# Reading a minibinder interface on an archaeal acetyltransferase

The target is an archaeal GCN5-related N-acetyltransferase, or possibly one domain of it: MTLLKAERKDAAEISAMSCRMMHETYDGLLPGGAEETEYYCGRFATREAYEAMFDDHYVFWYIRDGDETVGFCAARVEGTMFQINKM

The starting design is a 63-residue minibinder: NLAHINIIYPPGRKEDAIDDVVDQLLDGLEAEFGSTFTEEQREEVKRMARAQGPGITITTPFN

The two are predicted to dock like this:
């Protein structure tokens, strides 16, 4: 796999991808099903939420498998430990 | 020094695919922020990524 650096203007596409993958992962697991998943997407996986992460010094990359985008990752640094956020 | 890393991809990926993503992400952090990671630190991030589903949060020290 390869990583392709994303930019702030990509936040809407990142949001759409994140929400799609959250539905694929959580609709069968959450007590409220797809409706509960959409509640979380509309709060934590919005374009504005990802734009805020870009503004908070996160760097984003698309995860590429050949010519297919299969996901994304983001990271930033602070202090002497690092943290990877759960979805 | 802390790195906050967020990895989001479909569940059920093979371990070697996850390890490859982690290595490239950590290389990207080195390029973007001047971070360095020991082999032990890299293996710790990989273990955590493999153990969790999509949307993992990993906290680890780096140099």
């Amino acid at each position: 796999m390869t990583l392709l650096k994303a930019e702030r203007k990509d936040a809407a596409e990142i949001s759409a991808m994140s929400c799609r993958m959250m539905h694929e992962t959580y609709d069968g697991l959450l007590p409220g099903g797809a409706e509960e998943t959409e509640y979380y997407c509309g709060r934590f996986a919005t374009r504005e939420a990802y734009e805020a992460m870009f503004d908070d010094h996160y760097v984003f990359w698309y995860i590429r498998d050949g010519d297919e985008t299969v996901g994304f990752c983001a990271a930033r640094v602070e202090g002497t430990m690092f943290q990877i956020n759960k979805m | 020094n802390l790195a906050h890393i967020n990895i989001i991809y479909p569940p059920g990926r093979k371990e070697d695919a996850i390890d490859d993503v982690v290595d490239q992400l950590l290389d990207g952090l080195e390029a973007e922020f001047g971070s360095t990671f020991t082999e032990e630190q890299r293996e710790e991030v990989k273990r955590m990524a493999r153990a969790q589903g999509p949307g993992i949060t990993i906290t680890t020290p780096f140099n």

The site centers on a target strand running through Phe72, Ala74 and Arg76, which pairs with the binder's first strand through backbone hydrogen bonds. The binder's first helix covers target Val59, Ile63, Cys73 and Ala75, while a helical stretch bearing target Met21 and Thr25 borders the site.

Every structure and outcome here is computed, and none is measured. Each step mutates the parent, the best binder so far, and only a variant that scores above it is carried forward.

## Step 1: Asn6→Glu

What does a negative charge do in the binder's first strand?

Result: Predicted binding is unchanged with Asn6→Glu. Packing against target Asn85 is lost, but the backbone hydrogen bond to target Ala74 survives.

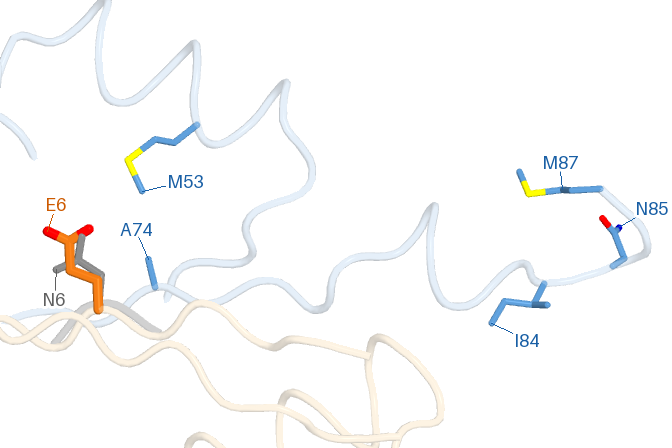
Asn6→Glu near target Ala74 and Asn85, with the old side chain gray, the new one orange and target residues blue. Throughout, dashed lines are the polar contacts of just the one model drawn; the text goes by what most predictions agree on, which may be fewer bonds.

## Step 2: Lys14→Val

How does a small hydrophobic residue compare with lysine in the following loop?

Result: Lys14→Val is expected to enhance affinity and is carried forward. Lysine has no stable partner, whereas valine rests against target Met1. This nonpolar contact may outweigh the packing lost elsewhere, at target Ile63 and Met81.

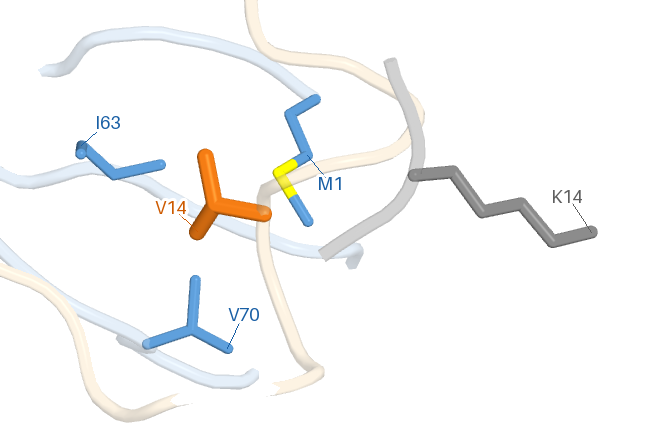
Lys14→Val near target Met1, Ile63 and Val70, with the old binder overlaid on the new pose.

## Step 3: Leu25→Ile

Does moving a side-chain branch matter in the binder's helix?

Result: Predicted affinity is higher with Leu25→Ile, which joins the parent. Leucine touches target Trp61 and Cys73, and isoleucine only Cys73. The binder also shifts position, so a better overall fit is possible, but the contacts alone do not explain the gain.

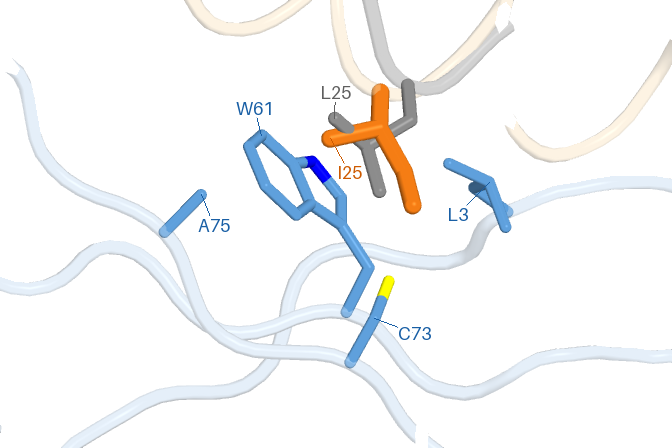
Leu25→Ile beside target Trp61 and Cys73.

## Step 4: Ile8→Val

What happens when this strand residue loses a carbon?

Result: Ile8→Val scores level with the parent. Both residues pack against target Phe72 and pair with its backbone, so the extra carbon seems dispensable.

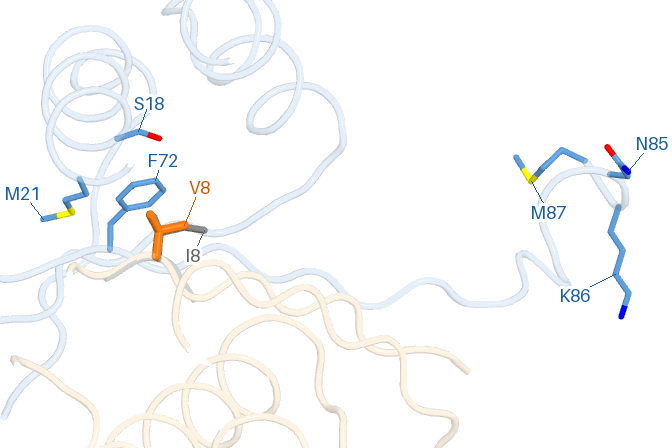
Ile8→Val near target Met21 and Phe72.

## Step 5: Gly53→Trp

How does a large aromatic ring fare in the loop before the binder's second strand?

Result: Gly53→Trp reduces predicted binding. Neither residue holds a steady target contact, and binder Asn6 loses its side-chain hydrogen bond to target Ala74. The loop may need glycine's conformational freedom.

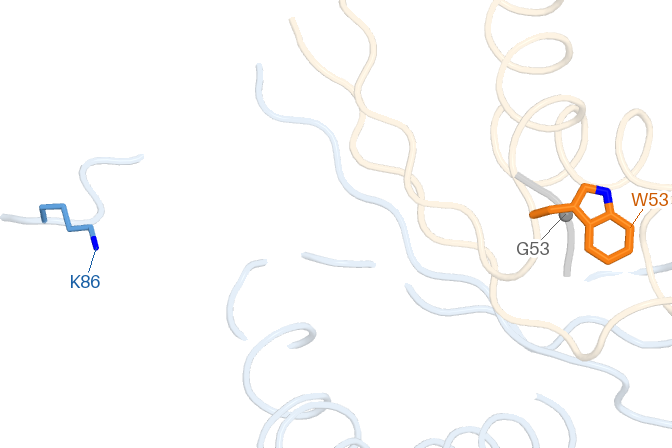
Gly53→Trp with target Lys86.

## Step 6: Asn6→Glu

What does this strand mutation do in the current parent?

Result: Predicted affinity is lower with Asn6→Glu. In this parent, the asparagine side chain bonds to the backbone of target Ala74, while glutamate keeps only the backbone pairing. Binder His4 also trades packing on target Arg76 for a hydrogen bond to target Tyr58. Either change may contribute, and the contrast with step 1 suggests that context matters.

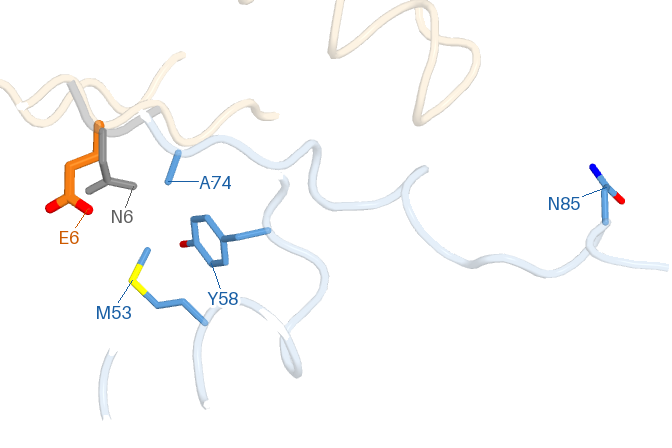
Asn6→Glu near target Tyr58 and Ala74.

## Step 7: Leu29→Phe

Does an aromatic ring suit the helix where it faces the target's sheet?

Result: Leu29→Phe scores below the parent. Both residues touch target Ala75, Arg76 and Val77. Other helix residues gain packing, but the binder loses hydrogen bonds to target Leu3 and Ala74, and its His4 stops packing against target Arg76. The ring may unsettle the wider fit.

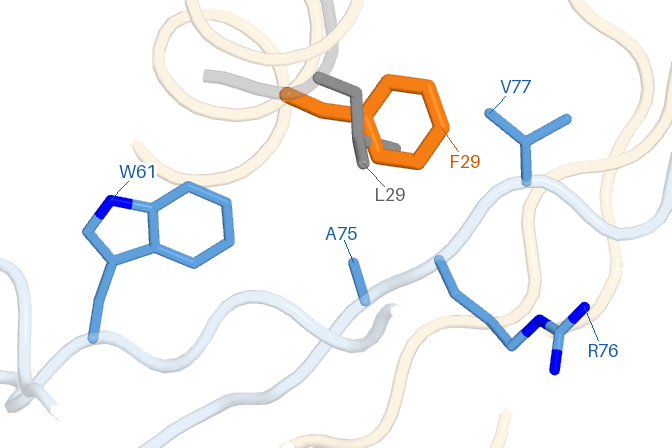
Leu29→Phe beside target Ala75, Arg76 and Val77.

## Step 8: Gly55→Ile and Phe62→Val

What follows when one residue in the second strand grows and another shrinks?

Result: Predicted binding is greatly improved by Gly55→Ile with Phe62→Val, and both are kept. Neither old residue has a stable target contact in the parent. Now Ile55 lies against target Met22, Thr25 and Tyr26, and Val62 meets target Val77. Covering these surfaces probably helps, though the credit cannot be divided between the mutations.

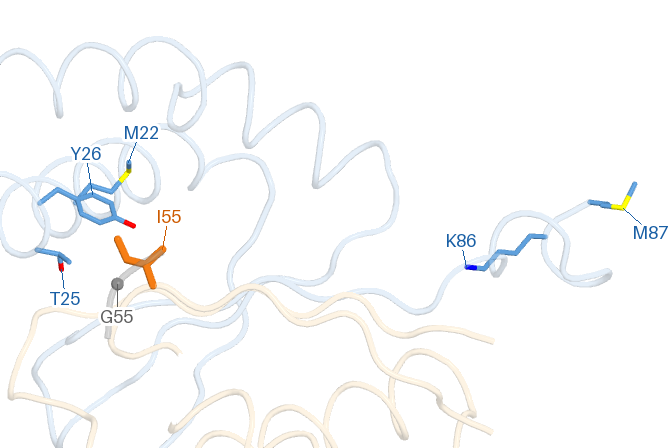
Gly55→Ile beside target Met22, Thr25 and Tyr26.

## Step 9: Gly28→Leu

What comes of giving a helix glycine a side chain?

Result: Gly28→Leu leaves predicted binding unchanged. Glycine only grazes target Trp61, while leucine packs against it and target Leu3. Added contact does not guarantee a gain.

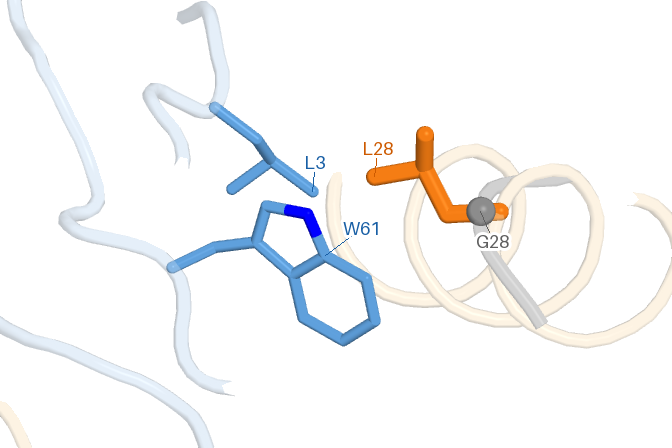
Gly28→Leu near target Leu3 and Trp61.

## Step 10: Leu29→Met

How does a flexible, unbranched side chain do at this helix position?

Result: Leu29→Met scores about the same as the parent. Methionine keeps target Ala75 but lets go of Arg76. Its flexibility may let it fit where the rigid phenylalanine is costly.

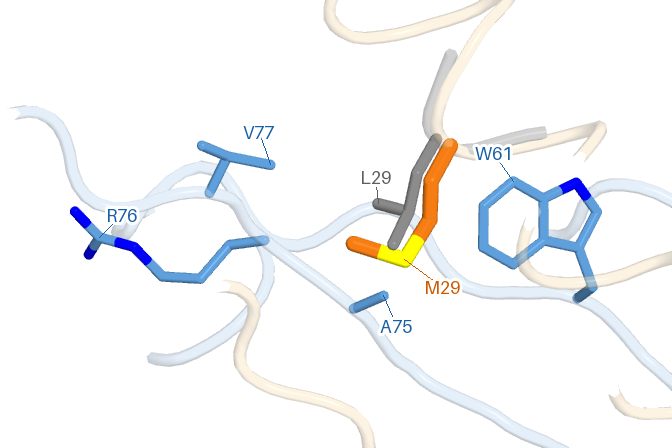
Leu29→Met near target Ala75 and Arg76.

## Step 11: Ala17→Met

Does a longer side chain matter in the loop before the helix?

Result: Predicted affinity holds steady with Ala17→Met. Either residue touches only target Met1, so the added length finds no new partner.

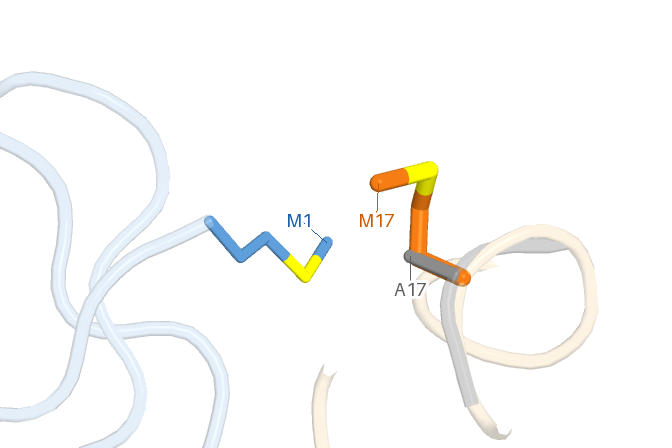
Ala17→Met beside target Met1.

## Step 12: Glu32→Asp

What happens when an acidic helix residue is shortened?

Result: With Glu32→Asp, predicted binding is unchanged. Aspartate preserves the salt bridge to target Lys5 and the contact with target Val59, so either length appears to serve.

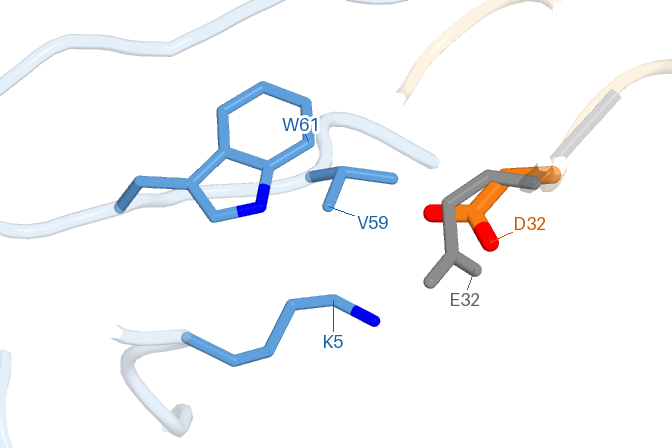
Glu32→Asp near target Lys5 and Val59.

## Step 13: Ile8→Gln and Phe33→Arg

How do two polar residues compare with hydrophobic ones in the strand and helix?

Result: Together, Ile8→Gln and Phe33→Arg score level with the parent. Gln8 keeps isoleucine's contacts and adds hydrogen bonds to target Ser18 and Tyr50. Arg33 gives up packing on target Val59, Arg76, Val77 and Thr80 for a bond to the backbone of target His57. Their effects could be small or could cancel.

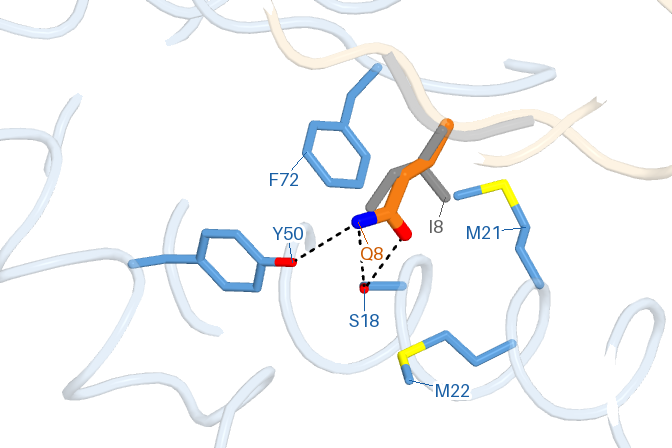
Ile8→Gln among target Ser18, Met21, Tyr50 and Phe72.

## Step 14: Ile55→Glu

Does a charge suit the second strand where it meets the target's helical stretch?

Result: Ile55→Glu is expected to reduce affinity. A hydrogen bond to target Tyr26 replaces packing against target Met22, Thr25 and Tyr26. That bond probably cannot repay both the lost packing and the cost of shielding a charge from water.

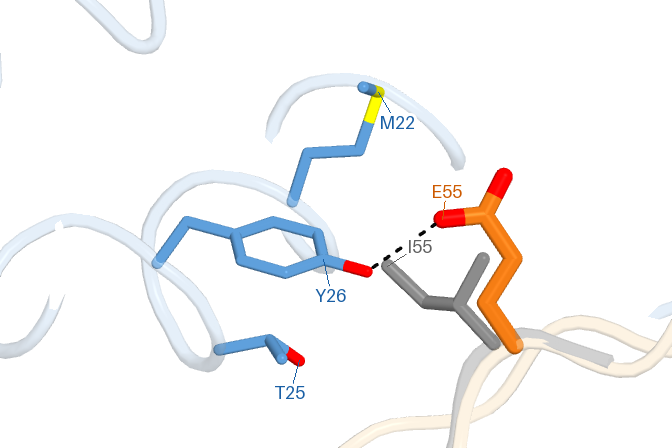
Ile55→Glu near target Met22, Thr25 and Tyr26.

## Step 15: Leu2→Met and Arg13→Ser

What if a strand residue changes shape while a loop residue loses its charge?

Result: Leu2→Met with Arg13→Ser leaves predicted affinity about the same. Met2 retains the backbone bond to target Glu78. Ser13 loses the salt bridges to target Asp65 and Glu68 and only brushes target Met1 and Val70, suggesting that those bridges add little.

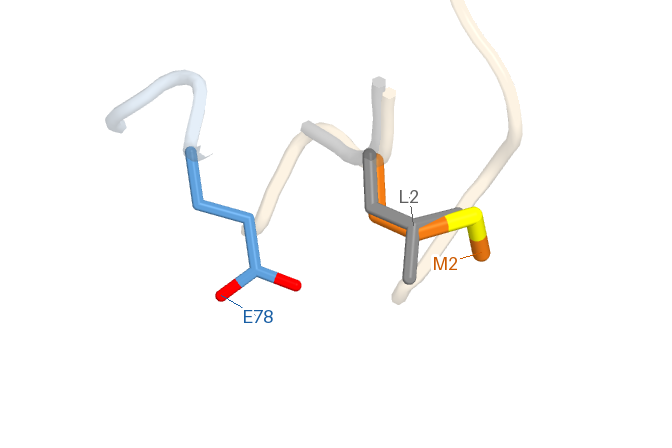
Leu2→Met beside target Glu78.

## Step 16: Pro10→Ala

What does removing a proline ring do just past the first strand?

Result: Pro10→Ala scores above the parent and is carried forward. Alanine keeps the contact with target Met21 and adds a backbone hydrogen bond to target Val70. Unlike proline, it has a backbone NH to donate, which plausibly extends the strand pairing. Binder Arg13 and Val14 also settle against target Val70.

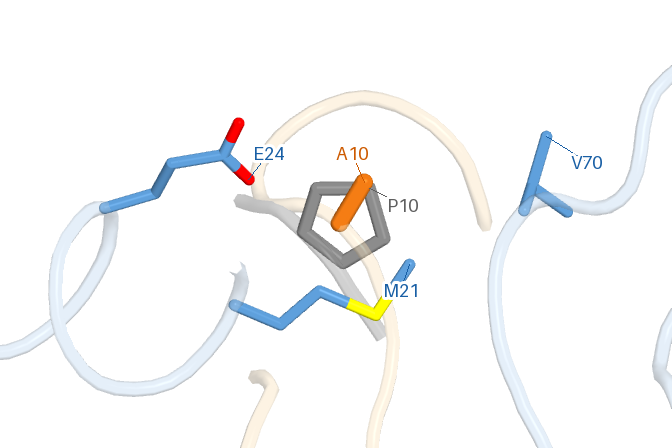
Pro10→Ala near target Met21, Glu24 and Val70.

## Step 17: Leu2→Val and Phe33→Tyr

How does a shorter strand residue combine with an added hydroxyl on the helix?

Result: Predicted binding is unchanged by Leu2→Val with Phe33→Tyr. Val2 still pairs with target Glu78. Tyr33 retains packing against target Val59, Arg76 and Val77, exchanging a hydrogen bond to target Gln83 for one to the backbone of target His57.

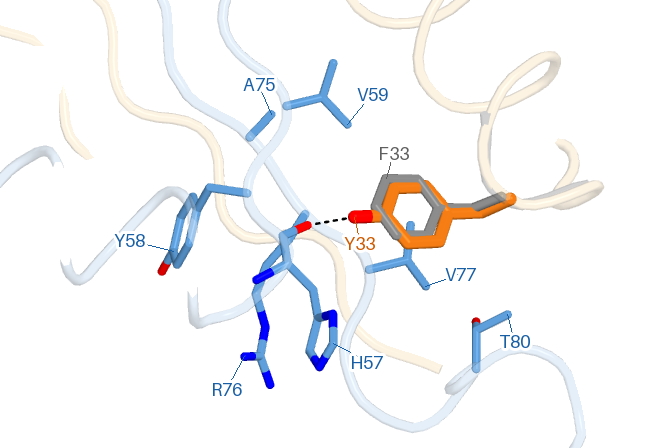
Phe33→Tyr among target His57, Val59, Arg76 and Val77.

## Step 18: Ile8→Met

Does a longer reach matter at this strand position?

Result: Ile8→Met scores on a par with the parent. Methionine adds target Met22 to isoleucine's contacts, while binder Ala10 loses its packing against target Met21, perhaps an even trade.

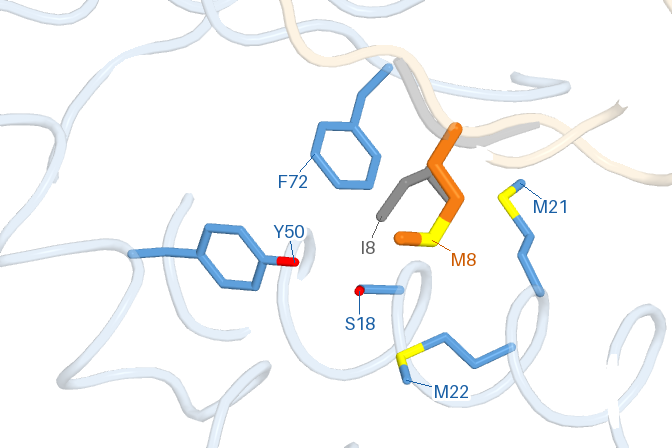
Ile8→Met among target Ser18, Met21, Met22 and Phe72.

## Step 19: Ile55→Gln

How does a neutral amide fare in the second strand?

Result: Predicted affinity is about the same with Ile55→Gln. Glutamine loses target Met22 but still lies against target Thr25 and Tyr26. Since it resembles glutamate in size, the penalty in step 14 likely comes from charge.

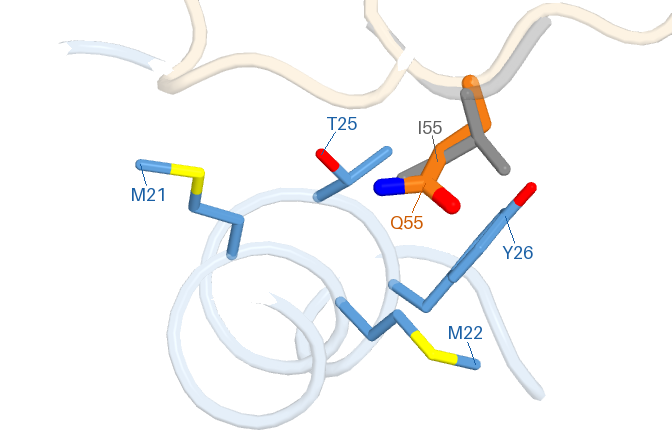
Ile55→Gln near target Met22, Thr25 and Tyr26.

## The final design

The best design carries Pro10→Ala, Lys14→Val, Leu25→Ile, Gly55→Ile and Phe62→Val, and its predicted affinity is far higher than that of the starting design.

Its sequence is: NLAHINIIYAPGRVEDAIDDVVDQILDGLEAEFGSTFTEEQREEVKRMARAQGPIITITTPVN

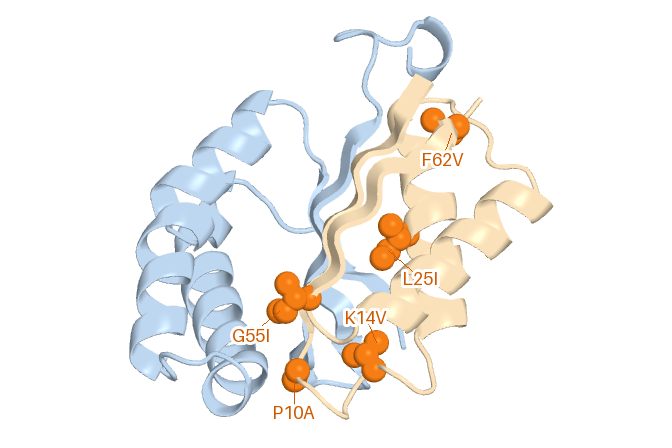
The final complex, with the target pale blue, the binder pale orange and side chains that differ from the start as orange spheres.

## What this target wants

The predictions favor a binder strand whose positions 2, 4, 6 and 8 pair with the target's backbone, with alanine at 10 extending the pairing to target Val70. Side chains at 2 and 8 can vary. Around that strand, they favor moderately sized hydrophobic residues: Val14 against target Met1, Ile25 against target Cys73, and leucine or methionine at 29 against target Ala75. They also favor isoleucine or glutamine at 55 against target Thr25 and Tyr26, together with Val62 against target Val77.

The binder residues to avoid are glutamate at 6 or 55, phenylalanine at 29 and tryptophan at 53. Extra bulk at 8, 17 or 28 is tolerated but brings no predicted gain.